# Shaping a nanobody interface on a DUF4224 protein

The target is a DUF4224 domain-containing protein from Chitiniphilus shinanonensis. Its site spans several helices and adjoining loops, mixing hydrophobic and charged side chains.

Target sequence: MIRLDRERLREITGLQQRGAQVRWFKRHFGVELPCDQAGPILTEQAFEALVNKRCGIFAGAEGVQSARPRVHPRSR

Starting nanobody: QVQLVESGGGLVQPGGRLRLSCAASGFTRPILLVQWYRQSPGTERELVAAILQLSGKTDYGDSVKGRFTISRDNAKTTVYLEMNSLKPEDTATYYCSAFGPPDEYWGRGTQVTVSS

Predicted complex (target, then binder):
């Protein structure tokens, strides 16, 4: 499968530095990704699996797909 | 300013068809997942359909599988829900949501009423 390249990782995370990107994935998806010169090592397919798991769209995370409040005050 | 706007709802007879649109604007990060939910008065919100934007993979709630189709316009940031063989129990307010990490965004909803 196609690995996410530097440009895509920058678009997804909003971050330039690979160390920051690794920490971003840990914070928002709970995963510790291996990293090389190009940044976190993650395929498109694996990333979409993380998105699916986090958002709970169908099955897997058992009943979480509708748990998020309409008003989502995720302050940062 | 980030916006999701649903449209295409209305009144339709049982067995009928409707197409909903969810138009996204103002996003600075890629949209990775778009979902349709629905809710009737006195019920919990139900996940109807989802599309993963990188692969285009789709999935559906059991109650609509085979009747509803989620799709997208790759040239524009619009996601559609094609609803066929509509039943009175499909009557609800339909909402789209988009995940543009790390945040989720929601539209205000569009009403679908299936009645004789």

Numbering runs sequentially along each chain and follows no antibody scheme. All structures and binding effects here are computed, not measured. Each design modifies the template, meaning the best design so far.

## Helix contacts from the three CDRs

Design 1 makes the substitutions L32E and L54W. The binder's L32, in CDR1, rests on target F47, while its L54, in CDR2, meets target E44, F47 and E48. This variant is predicted to bind far better and becomes the template. E32 keeps F47, adds target V51 and forms a salt bridge with target R8, while W54 covers E44, Q45 and E48. Charge pairing, the broader ring or both may be responsible.

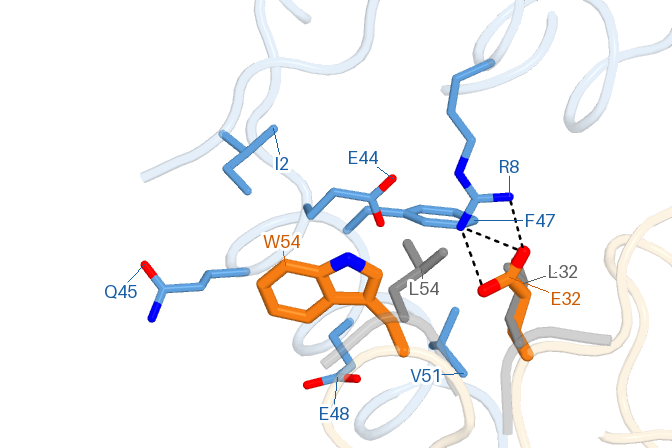
L32E and L54W near target R8, E44, Q45, F47 and E48, with old side chains gray, new ones orange and target residues blue. Here and below, any dashes link polar atoms that lie close in one sampled model; the description keeps to bonds found in a majority of the models.

Design 2 alters CDR3 with F99W and G100V. F99 lies against target F29, V51, R54 and C55; G100 has no consistent partner. With both in place, predicted binding is far weaker than the template's. W99 loses C55, and hydrogen bonds to target T13 and R54 disappear, suggesting that the added bulk fits poorly in these surroundings.

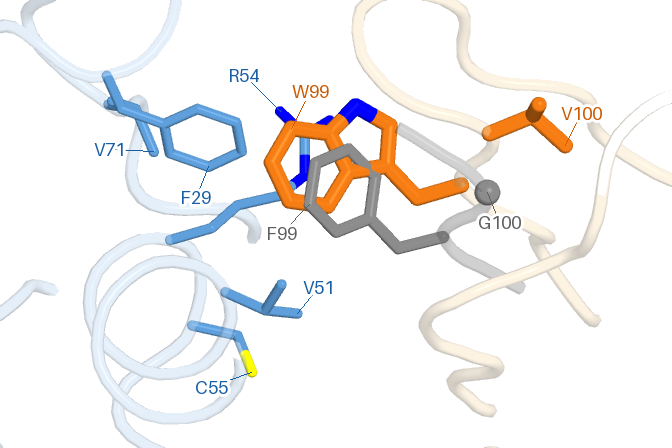
F99W and G100V near target F29, V51, R54 and C55.

Design 3 pairs S55G in CDR2 with Y105G in CDR3. S55 hydrogen-bonds to target E48 through both backbone and side chain; Y105 makes no lasting contact. In the model, this looks like a large step backward. No reliable pose emerges, so a missing hydroxyl and floppier loops are only possible explanations.

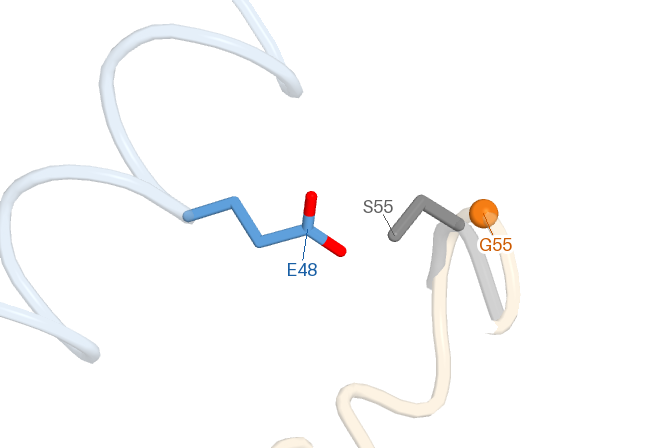
S55G laid onto the template's pose beside target E48.

Design 4 combines L33A in CDR1 with G100V. L33 touches target V51 and C55, while G100 has no steady contact. The predicted outcome is a gain of affinity, and both substitutions enter the template. A33 only grazes V51, C55 and I57, and V100 finds no partner. The contacts do not explain the gain, though alanine may relieve crowding.

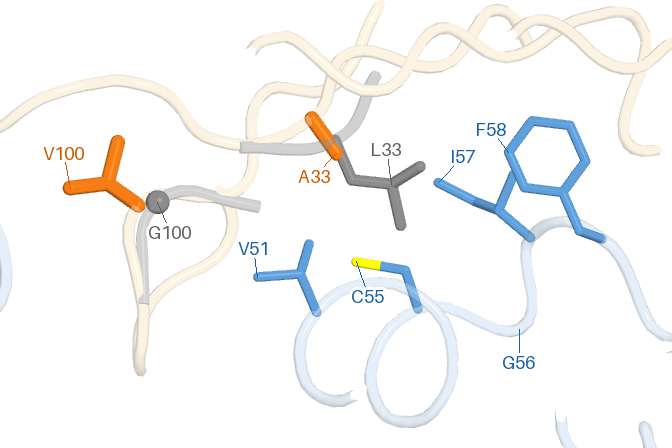
L33A and G100V near target V51, C55, I57 and F58.

Design 5 introduces R29K in CDR1 and S55F. R29 hydrogen-bonds to the backbone of target I12, and S55 to target E48. The prediction flags this pair as probably much looser than the template. K29 preserves its bond, whereas F55 merely leans on E44, Q45 and E48, and binder E32 nears the like-charged target E44. Poorer chemistry at this acidic patch is the likely cost.

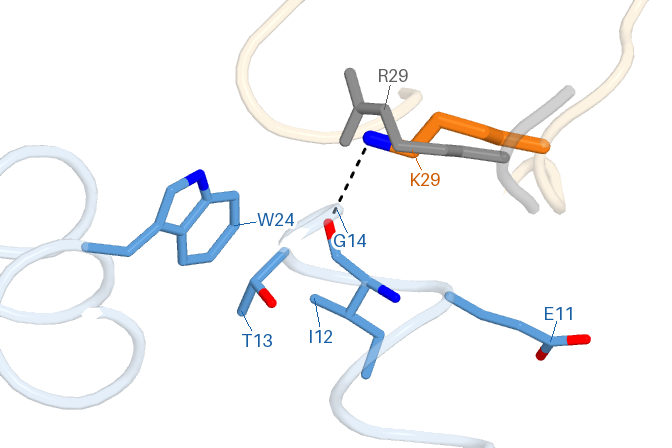
R29K near target E11, I12, T13 and G14.

Design 6 tests E32I with E104R in CDR3. E32 pairs with target R8 and touches F47 and V51; E104 skims target S75. Placed in the template, they leave predicted binding about where it was, and neither is kept. I32 retains the hydrophobic contacts without the salt bridge, and R104 brushes target C55 and I57. The pose shifts, and a new bond from binder Q35 to the target G56 backbone may compensate.

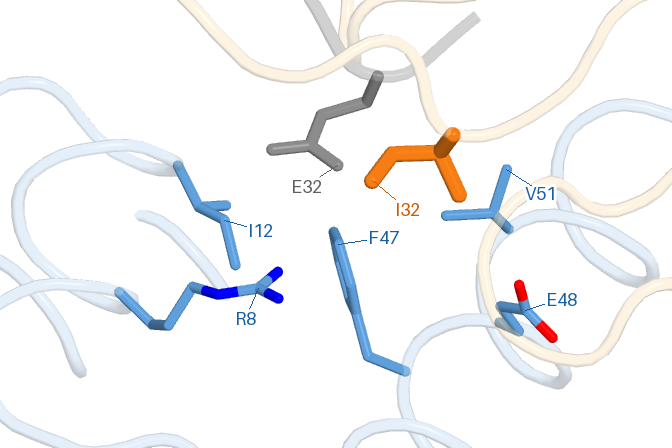
E32I near target R8, I12, F47 and V51.

## CDR3 and the hydrophobic patch

Design 7 carries F99L and P102H. F99 sits against target F29, V51, R54 and C55, and P102 against target H28. This variant is predicted to bind far worse. Without a dependable pose, the loss of an aromatic surface or of proline's rigidity remains a guess.

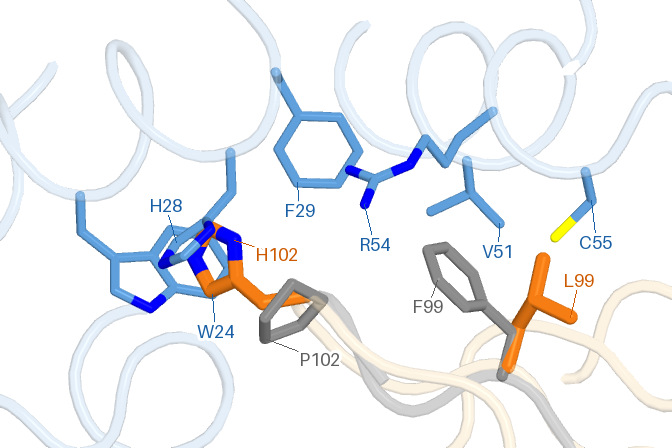
F99L and P102H laid onto the template's pose near target H28, F29, V51, R54 and C55.

Design 8 joins D59L in CDR2 to F99N. D59 rests on target F58, and F99 on the same four residues as before. With these in place, modelled binding is much weaker. In a shifted pose, L59 barely reaches target N52 and N99 keeps only C55. A small polar amide probably covers this greasy patch poorly.

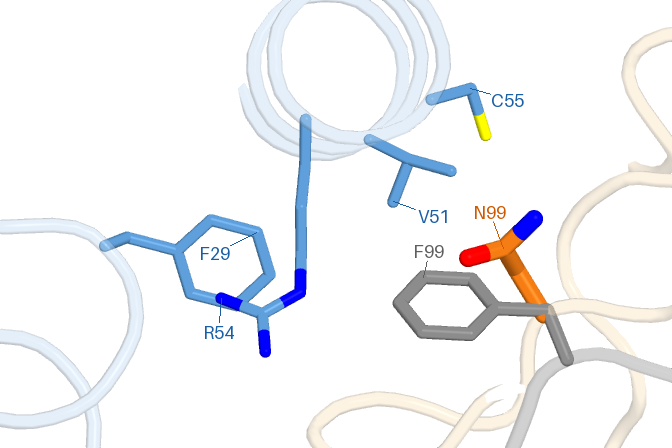
F99N near target F29, V51, R54 and C55.

## CDR1 and CDR2 along the acidic helix

Design 9 places L52Q and S55F in CDR2. L52 contacts target E48 and I57, and S55 bonds twice to E48. The mutant looks like a major setback in predicted binding. Its pose is unresolved, but making a hydrophobic contact polar and a polar contact hydrophobic plausibly mismatches both.

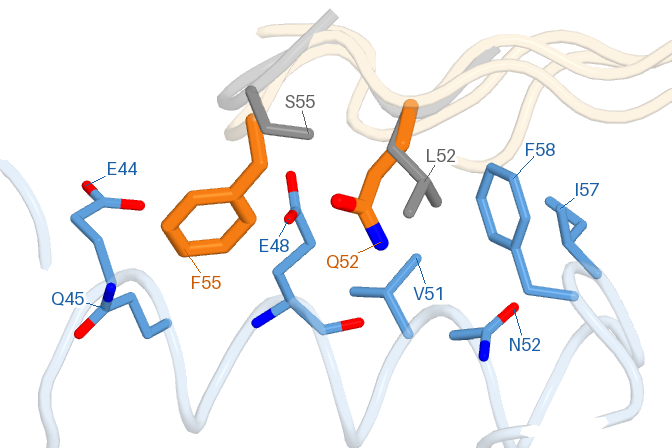
L52Q and S55F laid onto the template's pose near target E48, N52 and I57.

Design 10 makes E32Y and, in CDR2, T58V. E32 bridges to target R8, while binder T58 grazes target F58. The predicted outcome is a loss of affinity. Y32 lies against target I12, F47 and V51, and V58 has no stable contact. The missing salt bridge may contribute, although design 6 tolerates its loss.

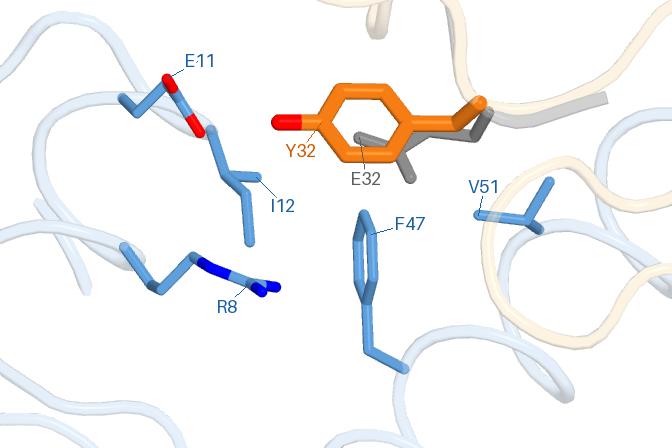
E32Y near target R8, I12, F47 and V51.

Design 11 combines A33S and S55L. A33 lightly touches target V51, C55 and I57, and S55 holds target E48. Modelling flags the pair as probably far looser. The pose moves, with S33 keeping the same faint contacts. L55 retains the backbone bond to E48 but lacks a hydroxyl, which points to a role for serine's side-chain bond.

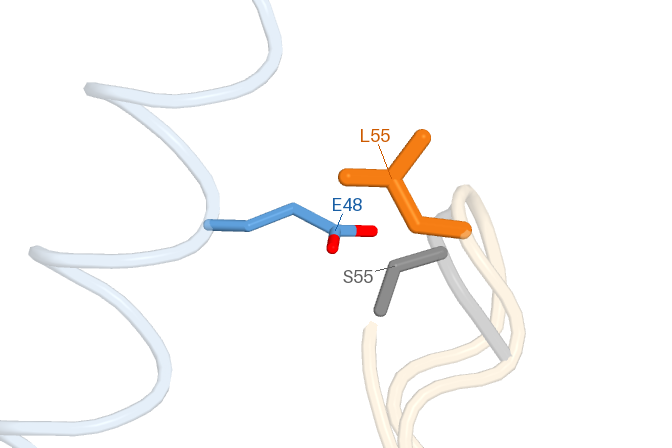
S55L beside target E48.

Design 12 introduces L52R and D59S. L52 lies on target E48 and I57, and D59 on target F58. Together they shift predicted binding unfavorably. The binder repositions, and R52 hydrogen-bonds to target N52 but leaves I57, while S59 loses F58. The new bond apparently does not repay the lost packing.

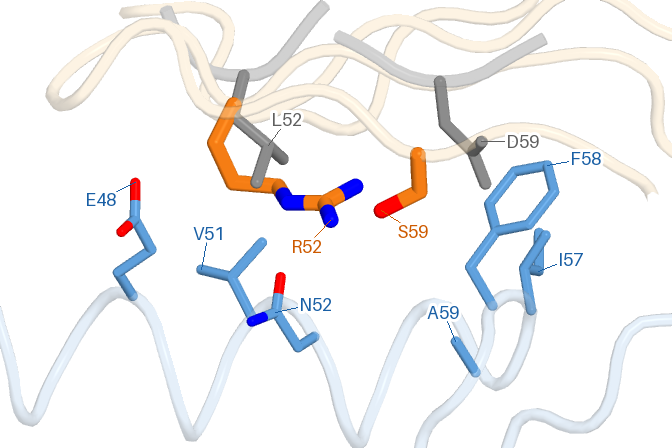
L52R and D59S near target E48, N52, I57 and F58.

## The flanks of the site and the target loop

Design 13 tests D59Y and P102Y, at residues touching target F58 and H28, respectively. This variant is expected to bind far worse. Y59 bonds to target N52 and Y102 spans W24 and H28, but the pose shifts, pulling binder P101 off target F29 and bringing binder E32 near target E44. The larger rings may displace better contacts.

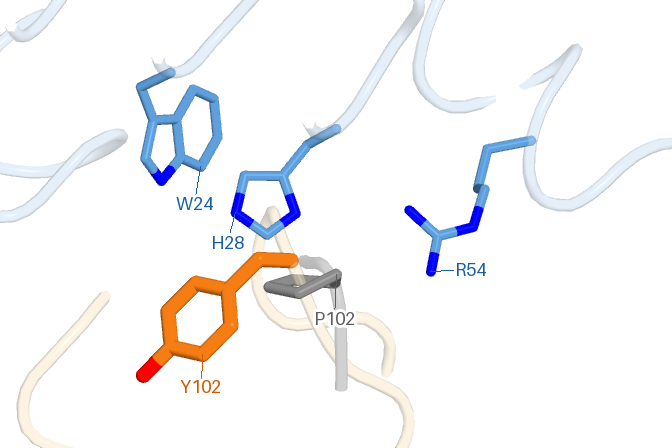
P102Y near target W24, H28 and R54.

Design 14 restores two starting residues with E32L and W54L. E32 meets target R8, F47 and V51, and W54 covers target E44 and Q45. With the leucines back, computed binding is far weaker. Both still contact the target in a shifted pose, but the R8 bridge and Q45 contact are gone. This agrees with design 1 without separating the two positions.

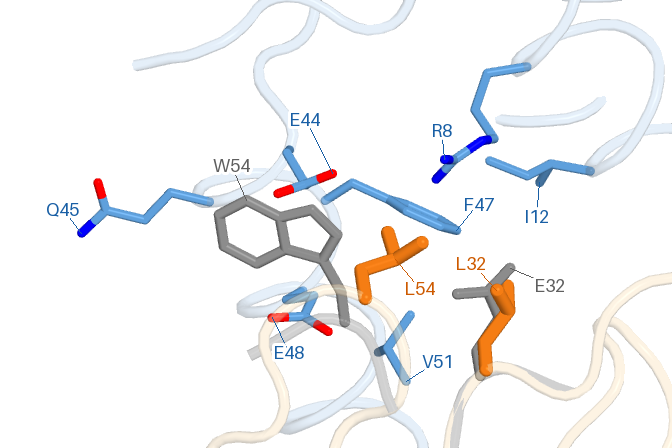
E32L and W54L near target R8, E44, Q45 and F47.

Design 15 pairs E32D with A50M in CDR2. E32 bridges to target R8, and A50 touches target I57. In the prediction, this looks like a long step backward. D32 keeps the bridge, while M50 meets target C55 and F58, the pose changes, and binder F99 loses C55. Crowding by methionine is plausible, though the shorter acid may also matter.

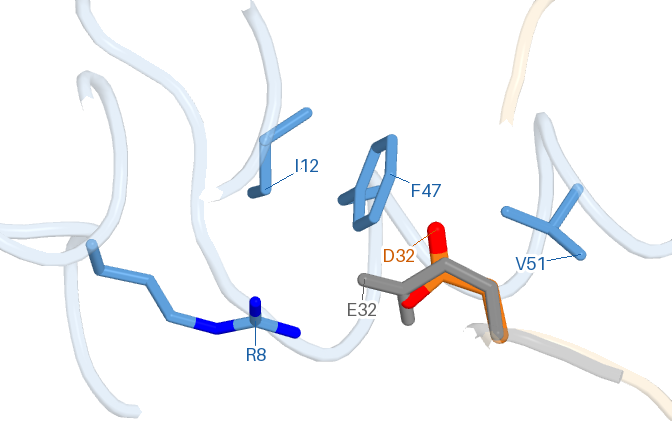
E32D near target R8, F47 and V51.

Design 16 makes L52F and S55H. L52 meets target E48 and I57, and S55 bonds to E48. The predicted outcome is a large loss of affinity. F52 adds target V51 and N52, and H55 bonds to E44 and E48, but the pose moves and the backbone bond to E48 disappears. Close seating of CDR2 may matter more than extra contacts.

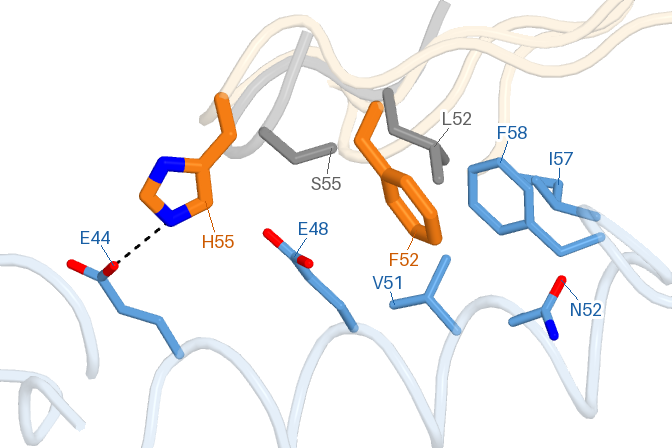
L52F and S55H near target E44, E48, N52 and I57.

Design 17 combines F99W and E104K. F99 contacts target F29, V51, R54 and C55, and E104 skims target S75. The prediction flags this pair as probably tighter, and both are kept. In a shifted pose, W99 lies on target C55 and I57, binder Q35 bonds to the backbone of target G56 and I57, and K104 has no steady partner. The contrast with design 2 may reflect room left by A33, the charge reversal at 104, or both.

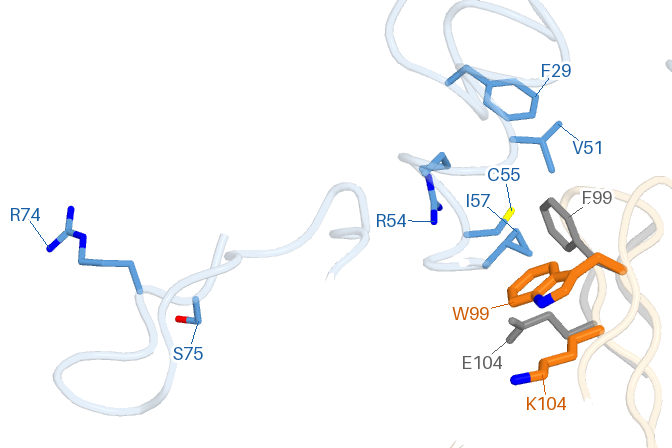
F99W and E104K near target F29, V51, C55, I57 and S75.

## The whole interface

Design 17 is the best overall, carrying L32E, L33A, L54W, F99W, G100V and E104K. Its interface is modelled with confidence, and it is predicted to bind far better than the starting nanobody.

Final sequence: QVQLVESGGGLVQPGGRLRLSCAASGFTRPIEAVQWYRQSPGTERELVAAILQWSGKTDYGDSVKGRFTISRDNAKTTVYLEMNSLKPEDTATYYCSAWVPPDKYWGRGTQVTVSS

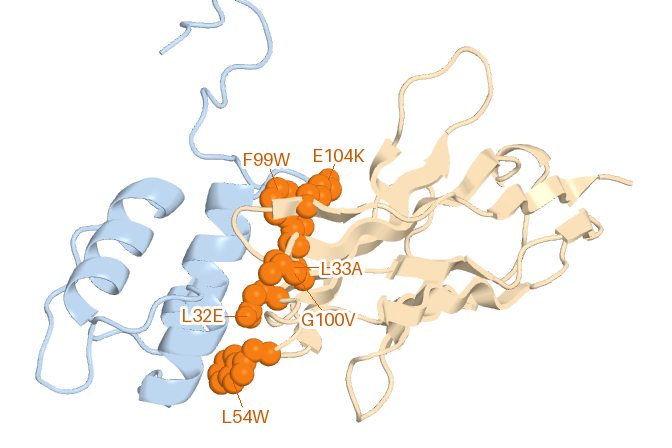
The final complex, with the target pale blue, the binder pale orange and side chains that differ from the start as orange spheres.

Along the target's helices, the predictions favor binder E32 beside target R8 and F47, together with W54 across target E44, Q45 and E48. They also favor a small hydrogen-bonding serine at binder position 55, facing E48. Every design replacing it fares far worse, although each carries a second substitution.

Around the target's C55, I57 and F58, they favor small residues at binder positions 33 and 50, leucine at 52 and an aromatic ring at 99, with Q35 and D59 bonding to the target loop's backbone. Binder P101 and P102 cover target F29 and H28.

The predictions disfavor designs with a nonaromatic residue at 99, polar or larger residues at 52, added bulk at 50, 55 or 102, or a replacement for D59. These preferences come from paired substitutions and depend on context, as tryptophan at 99 appears in both a large predicted loss and the best design.